# Redesigning a minibinder for phosphinothricin acetyltransferase

The target was bacterial phosphinothricin acetyltransferase.

Target sequence: MIRPAEPADLAAVAAIYAHYVTETVITFEETPPSVADWQSKELPVFLVAEIDGEIAGYAYVSQYRPKPAYRFTGENSIYLAPGRTGQGLGSALLDALLTECRKTELRQLVAVIADSGNDASVTLHRRFGFEQVGRLRNVGFKHGRWIDTTLMQLPL

Starting minibinder: SAFEDLLEVLEKFSSEDLEVIIDILEEILEEGKAVVKGFKFEETGSAAYMAYDPENDVLYMIVRYEDIYKPAKLDREEIEEVAEFSKEVVESR

Computed backbone of the complex, before any changes:
């Protein structure tokens, strides 16, 4: 069910992400990336959840920031297909992501969580041992509102 | 089927919302370029998220009406059928 992403999955990933870009503040992206943009990403870990032939969610880790000294710190992201929330899929994806990240050279994960007024992502990450290490106030502006981010960290 | 479920949701869209969707589908069929579009139609409660993969000639579509989401993966023939179906719904009104 949870497996590495394949090129054929990227249209589904792009469509799922487009939902969050369009309807929410949980990503600060304002234009949905293309399938080609997704294909060009170099992600040490990139997983999809597949249920009955449909992509129900995805998770990945990217380099936290571009300067080379950050090369052992990843930023993780988890997105569920709309309509697939509330049934433990986020926990399954995060668990699988952590398992795969521990096989890499990464030593730290950082989750950067936009404050949507919904604590589900913070709660999920805390259950897996992430600790809140900071809050940045009013660092995003989307849909006419200023948005905070919560920084959560997990040593691998 | 996922295709039939998609059509059932699209049939509930307003004519104005369907015309937005038709325009994107025709752009895909005519140009074949990578397209990712998302539309949340606030006043009607509909939404559509479309990502076209030109290398595989596949469109992934997620449509919503009243909090019910239906995804479908469409080949070229199915893209054409969705566009034609959507036009027929508009014309019947």
């Amino acid at each position: 069910m949870i497996r590495p992403a394949e090129p054929a999955d990227l249209a589904a990933v792009a469509a799922i992400y487009a939902h969050y870009v369009t309807e929410t503040v949980i990503t600060f992206e304002e234009t949905p990336p293309s399938v080609a943009d997704w294909q060009s990403k170099e992600l040490p870990v990139f997983l999809v959840a597949e249920i009955d032939g449909e992509i129900a969610g995805y998770a990945y880790v990217s380099q936290y920031r571009p300067k080379p000294a950050y090369r052992f710190t990843g930023e993780n992201s988890i997105y569920l297909a709309p309509g697939r929330t509330g049934q433990g899929l986020g926990s399954a994806l995060l668990d699988a992501l952590l398992t795969e990240c521990r096989k890499t050279e990464l030593r730290q994960l950082v989750a950067v969580i936009a404050d949507s007024g919904n604590d589900a992502s913070v709660t999920l990450h805390r259950r897996f041992g992430f600790e809140q290490v900071g809050r940045l106030r009013n660092v995003g502006f989307k849909h006419g509102r200023w948005i905070d981010t919560t920084l959560m960290q997990l040593p691998l | 089927s996922a295709f039939e479920d998609l059509l059932e949701v699209l049939e509930k869209f307003s004519s104005e919302d369907l015309e937005v969707i038709i325009d994107i589908l025709e752009e895909i069929l005519e140009e074949g370029k990578a397209v990712v579009k998302g539309f949340k139609f606030e006043e009607t409660g509909s939404a559509a998220y479309m990502a076209y993969d030109p290398e595989n000639d596949v469109l992934y579509m997620i449509v919503r009406y009243e909090d019910i989401y239906k995804p479908a993966k469409l080949d070229r023939e199915e893209i054409e059928e969705v566009a034609e179906f959507s036009k027929e719904v508009v014309e019947s009104r």

All structures and effects on binding described here were computed, not measured.

## Step 1: V36F, D53R, I62Y and R64N

Binding under V36F, D53R, I62Y and R64N was predicted to be severely impaired, with no reliable binding pose. In the parent sequence, here the starting design, Val36 rested on the target's Pro32–Ser34 loop, Asp53 on its Val35, and Ile62 on its Ala15, Ile16 and Pro82. The binder's Arg64 formed a salt bridge with target Glu23. Larger side chains may have crowded the packing sites, and asparagine cannot supply arginine's charge, but these effects could not be separated.

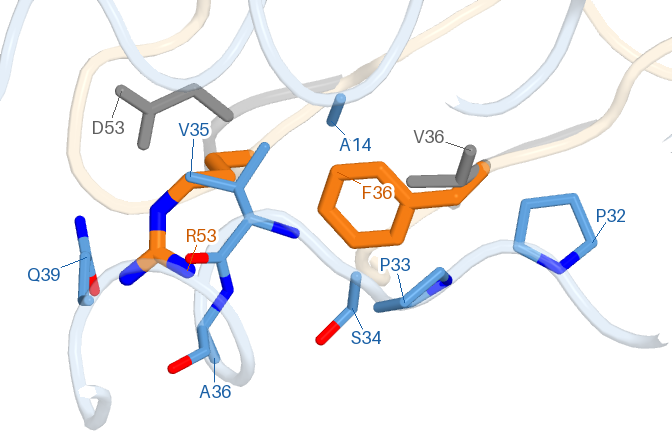
V36F and D53R on the parent's pose near target Pro32–Ala36, with old side chains gray, new ones orange and target residues blue. Only one of the repeated predictions is pictured each time, with dashes for its possible hydrogen bonds; the text goes by what most predictions agree on, which may be fewer bonds.

## Step 2: K33E, K40R, Y49F and I62M

In the variant with K33E, K40R, Y49F and I62M, predicted recognition was far poorer, and no dependable complex emerged. Binder Lys33 had made no stable contact, whereas Lys40 lay against target Glu23. Tyr49, on the binder's second strand, covered the target helix at Ala18, His19, Thr22 and Glu23 and hydrogen-bonded to Glu23. Phenylalanine lacks the hydroxyl for that bond, while methionine at 62 replaced a branched side chain with a more flexible one. Either might have contributed.

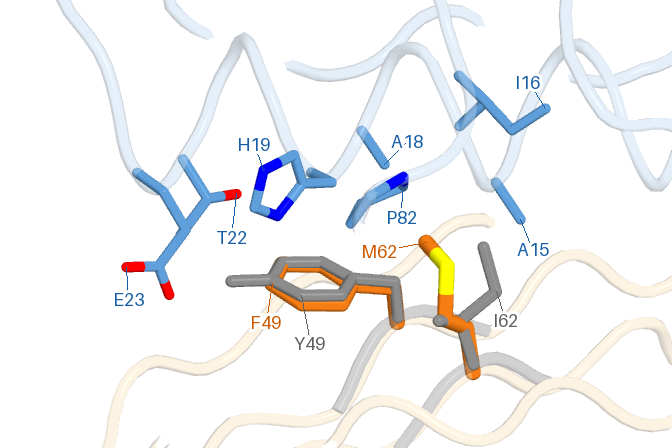
Y49F and I62M beside target Ala15, Ile16, His19, Glu23 and Pro82.

## Step 3: Y49F

Once Y49F alone was in the sequence, expected affinity was much lower, and the binder could not be placed with confidence. Only a hydroxyl had been removed, which suggested that the hydrogen bond to target Glu23 was an important anchor. This change could by itself have accounted for step 2.

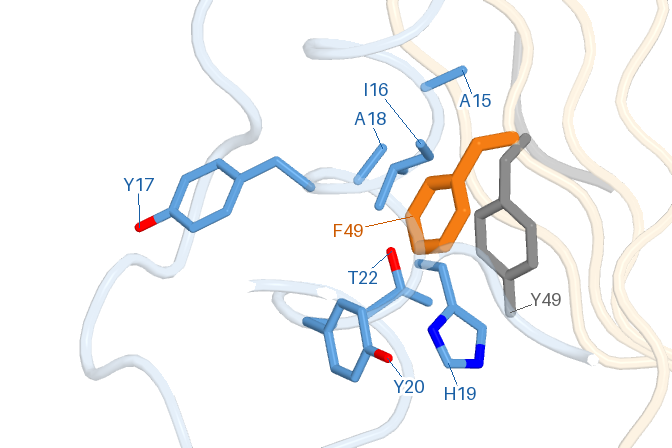
Y49F on the parent's pose, next to target Ala18, His19 and Thr22.

## Step 4: I21V, F39I, A51G and Y69A

Modelled binding under I21V, F39I, A51G and Y69A was greatly weakened. Binder position 21 had no lasting contact either way, and position 39 lost a marginal one with target Thr22. Ala51 had nestled among the target's Ala11, Ala14 and Ala15, but glycine only grazed Ala11 and Ala15. Tyr69 had packed against target His19 and Pro82 and hydrogen-bonded to His19; alanine kept only Pro82.

Elsewhere, binder Tyr60 gained a hydrogen bond to the target's Ile55 backbone, and Val36 lost touch with target Pro33. Every change removed carbon atoms, so thinner packing was a plausible cause.

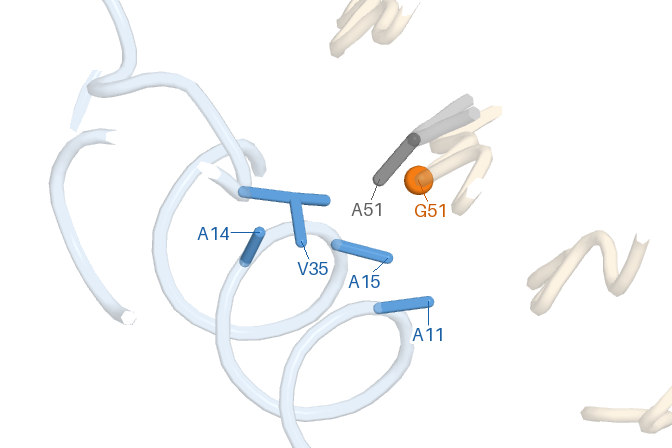
A51G facing target Ala11, Ala14, Ala15 and Val35.

## Step 5: A2R, Y49Q, A51W and P71R

In the A2R, Y49Q, A51W and P71R variant, computed recognition was much worse, leaving no credible pose. Binder Ala2 and Pro71 had only brushed target Glu54, and placing arginines near that acid did not rescue the combination. Glutamine gave up the ring at 49, and tryptophan was probably too large for the tight space where Ala51 met the target helix.

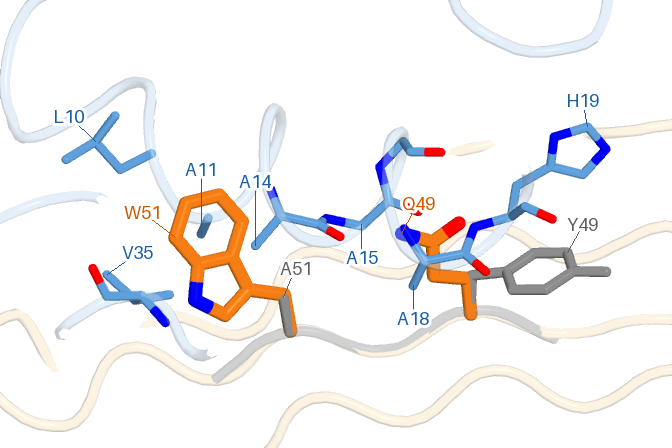
Y49Q and A51W on the parent's pose, near target Ala11, Ala14, Ala15 and His19.

## Step 6: V36K

With V36K in the sequence, predicted affinity fell steeply and the pose became uncertain. Valine, on the binder's first strand, had fitted against the target's Pro32, Pro33 and Ser34. Lysine is long and charged, and this uncharged loop presumably offered little to compensate for partly burying it.

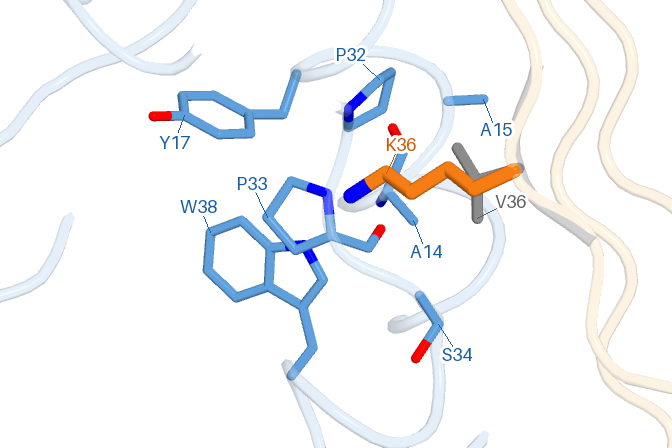
V36K on the parent's pose, beside target Ala14 and Pro32–Ser34.

## Step 7: Y49L, D53M, Y60L and Y69W

Binding under Y49L, D53M, Y60L and Y69W was computed to be badly impaired, with no trustworthy pose. The binder's Tyr60 had lain across target Ala11, Ala12 and Ala15, and Asp53 against target Val35. The replacements at 49 and 69 also removed the hydroxyls available to target Glu23 and His19. A greasier binding face was apparently no substitute for the original fit, though no single change could be blamed.

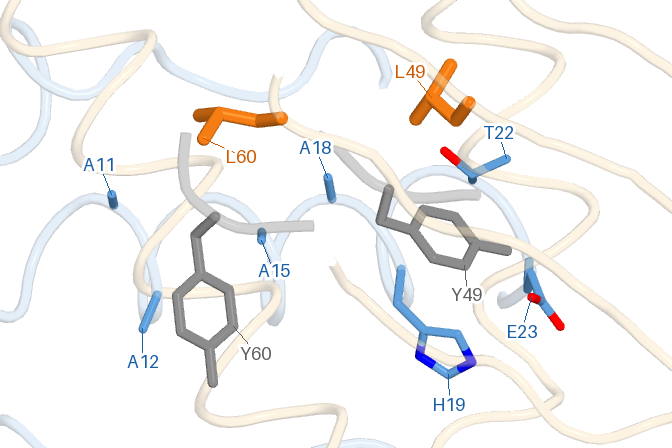
Y49L and Y60L on the parent's pose, along the target helix from Ala11 to Glu23.

## Step 8: Y49S

In the Y49S variant, modelled recognition was far weaker, and no convincing complex formed. Serine has a hydroxyl, but is probably too short to reach target Glu23 or cover Ala18, His19 and Thr22. Together with step 3, this implied that the position needed both the ring and the hydroxyl at its tip.

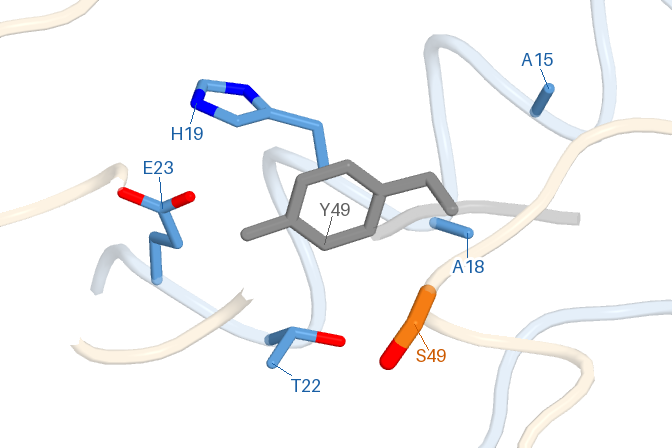
Y49S on the parent's pose, opposite target Ala18, His19, Thr22 and Glu23.

## Step 9: V36N

Once V36N was introduced, expected affinity was essentially unchanged. Where valine had packed along the target's Pro32–Ser34, asparagine packed against Ala14 and Pro32 and hydrogen-bonded to the backbone of Ala14 and Pro33. A compact, neutral amide seemed able to trade some packing for polar contacts. With no clear gain, Val36 stayed.

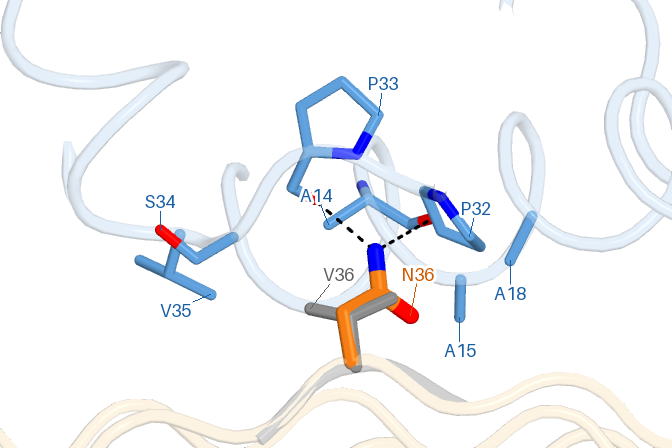
V36N between target Ala14 and the Pro32–Ser34 loop.

## Step 10: N56E

Binding under N56E was predicted to improve. Neither asparagine nor glutamate at this binder loop position made a stable contact with the target, so the contacts did not explain the gain. The variant became the parent sequence.

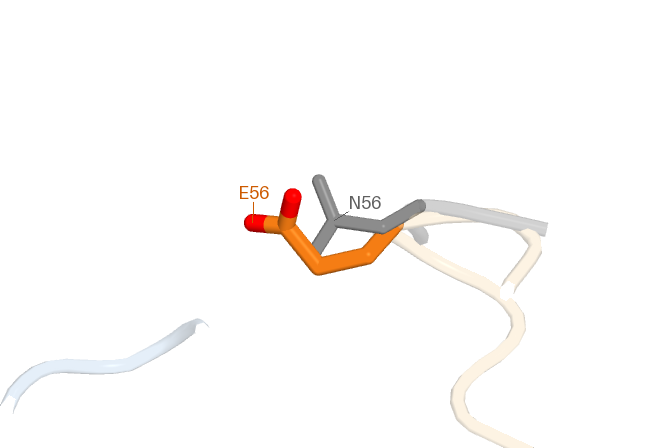
N56E, with no target residue close enough to be drawn.

## Step 11: V36E

In the V36E variant, predicted recognition was much poorer, without a reliable pose. The parent's Val36 had rested on target Pro32 and Ser34. Since lysine had also fared badly while asparagine was tolerated, the problem was probably charge or length rather than polarity itself.

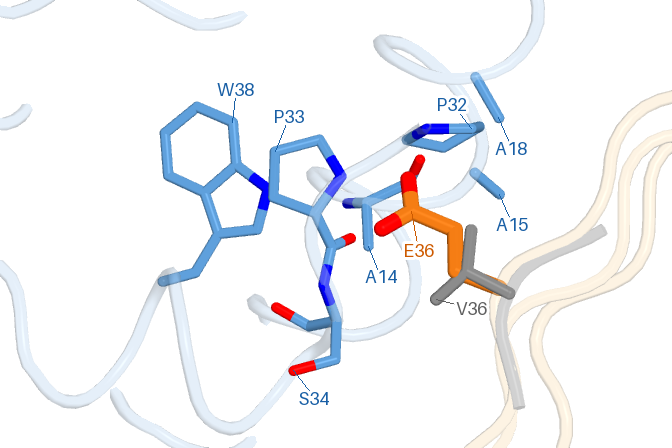
V36E on the parent's pose, near target Ala14 and Pro32–Ser34.

## Step 12: A51E, Y52W, I62K and R64W

With A51E, Y52W, I62K and R64W in place, computed affinity dropped sharply and no clear pose remained. Binder Tyr52 had only skimmed target Val35. The changes at 51 and 62 put charges where the binder had met nonpolar target residues, namely Ala11, Ala14, Ala15 and Ile16. Tryptophan at 64 could not form the salt bridge to target Glu23. Any of these mismatches might have been costly.

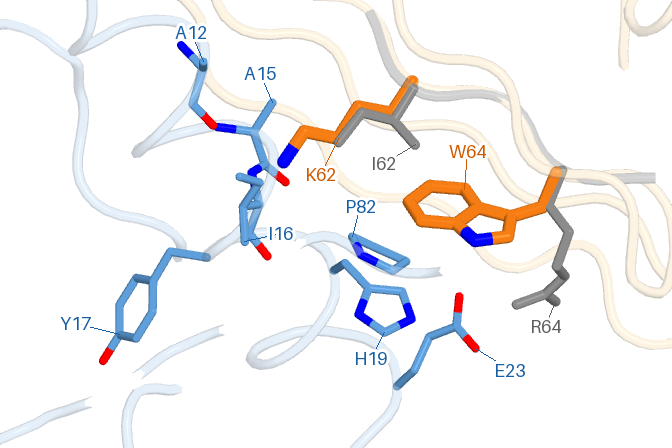
I62K and R64W on the parent's pose, near target Ala15, Ile16, Glu23 and Pro82.

## Step 13: A34D, E56L, Y60A and K73Q

Modelled binding under A34D, E56L, Y60A and K73Q was improved. Binder loop positions 34 and 56, previously without stable contacts, now engaged the target. Asp34 packed against and hydrogen-bonded to target Ser34, and also bonded to the backbone of Val35 and Ala36. Carboxylates often favor such sites at the start of a helix, where backbone NH groups are exposed. Leu56 packed against target Ala8, and Gln73 hydrogen-bonded to the backbone of that alanine, which Lys73 had scarcely reached.

The smaller Ala60 kept target Ala11 and Ala12 but gave up Ala15. Binder Ile62 regained contact with target Pro82, while Tyr69 lost its hydrogen bond to target His19. The gain could not be assigned to one change, and all four entered the parent sequence.

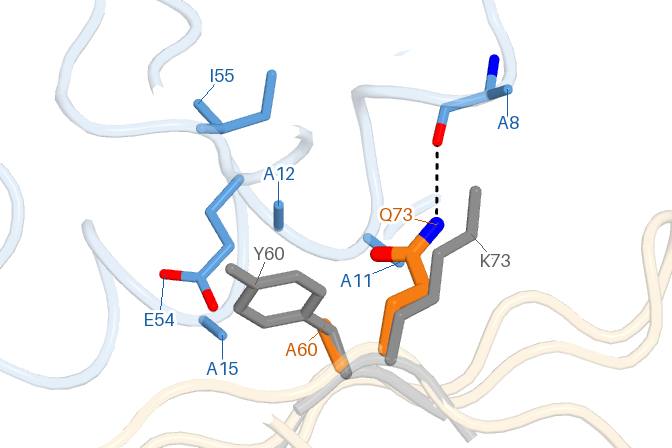
Y60A and K73Q near target Ala8, Ala11, Ala12 and Ala15.

## Step 14: D53S, V58T, I62P and Y69I

In the D53S, V58T, I62P and Y69I variant, expected recognition was far poorer, and the binder shifted on the target. Ser53 still met target Val35, and Thr58 pressed against Ala11, which valine had only grazed. Pro62, however, lost the packing of isoleucine, and proline tends to disrupt strands. Position 69 left target His19, Pro82 and Gly83 for Ala12, Ala15 and a backbone-to-backbone hydrogen bond with Ile55.

Binder Ala47 now touched target Glu23, and Leu56 reached target Pro7 and Gln39. These contacts evidently did not make up for the losses, which included Asp34's hydrogen bond and Val36's packing at target Ser34, and Lys40's contact with target Glu23.

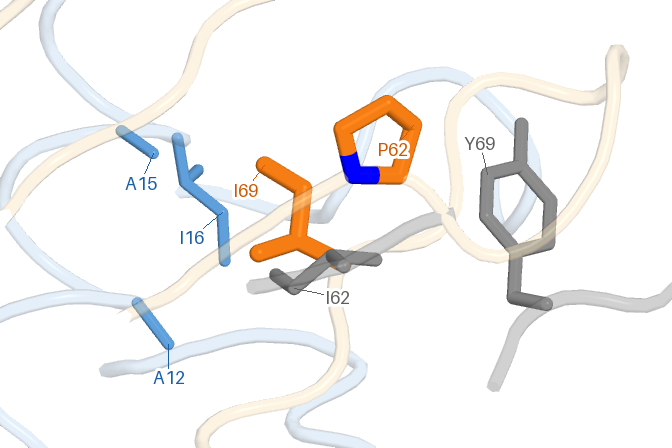
Y69I and I62P near target Ala12, Ala15 and Ile16, with the old binder laid onto the new pose.

## Step 15: A60L

Once A60L was in the sequence, predicted affinity was lower. Leucine added target Ala15 to the Ala11 and Ala12 contacts of alanine, and binder Val36 picked up target Ala14. However, Ile62 lost target Pro82, and Gln73 lost its bond to the target's Ala8 backbone. The extra bulk may have propped the binder away from these partners, so Ala60 stayed.

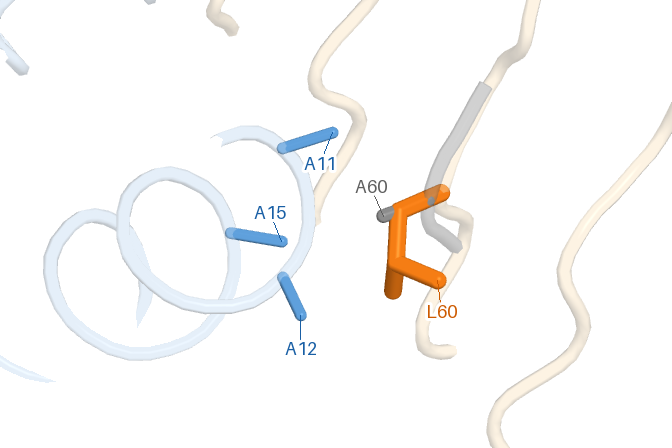
A60L against target Ala11, Ala12 and Ala15.

## Step 16: Y49L

Binding under Y49L was computed to be impaired. Leucine kept target Ala18 and His19 and added Ala15, but lost Thr22 and Glu23, including the hydrogen bond. The penalty was milder than for phenylalanine or serine earlier, though the parent sequence differed. Tyrosine's reach and hydroxyl again appeared to matter.

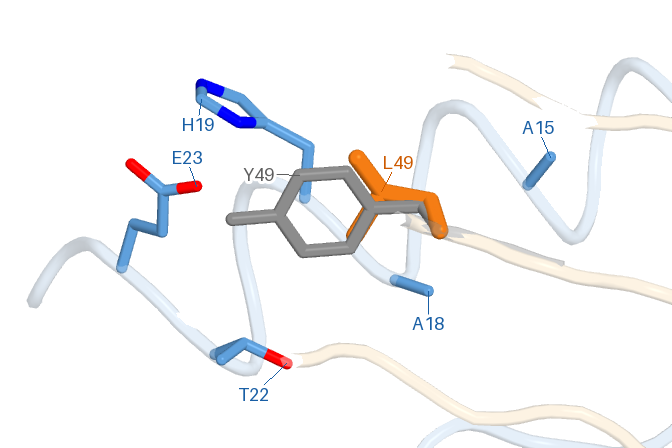
Y49L opposite target Ala15, Ala18, His19, Thr22 and Glu23.

## The final design and the target's preferences

The best design came from step 13. It differed from the start by A34D, N56L, Y60A and K73Q, and had much better predicted binding and a confidently modelled interface.

Final sequence: SAFEDLLEVLEKFSSEDLEVIIDILEEILEEGKDVVKGFKFEETGSAAYMAYDPELDVLAMIVRYEDIYKPAQLDREEIEEVAEFSKEVVESR

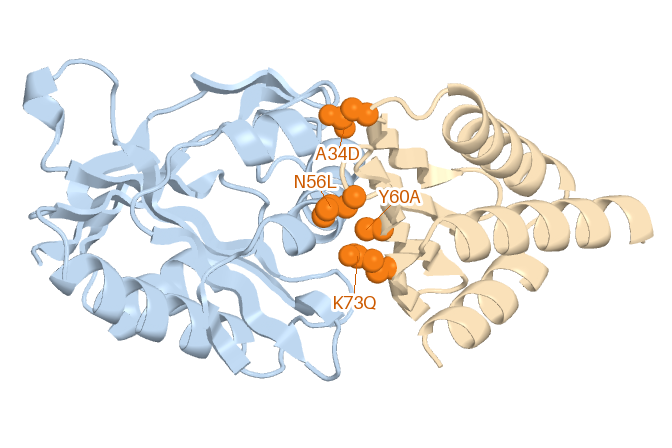
The final complex, with the target pale blue, the binder pale orange and side chains that differ from the start as orange spheres.

The predictions favored a binder sheet lying closely along the target's alanine-rich helix. The clearest requirement was tyrosine at binder position 49, covering target Ala18, His19 and Thr22 and bonding to Glu23, which binder Lys40 and Arg64 also engaged. Alanine was preferred to leucine at 60, and position 36 accepted compact, uncharged valine or asparagine.

Support for the other binder positions came from contacts and grouped changes. It pointed to a small side chain at 51, a branched hydrophobic one at 62 and tyrosine at 69. At the edges, it favored Asp34 and Gln73 bonding to the target backbone, with Leu56 on target Ala8. The predictions argued against replacing Tyr49 or placing long, charged residues at 36 and, less directly, against bulk or charge facing the target's alanines, proline at 62 and loss of the Arg64 salt bridge.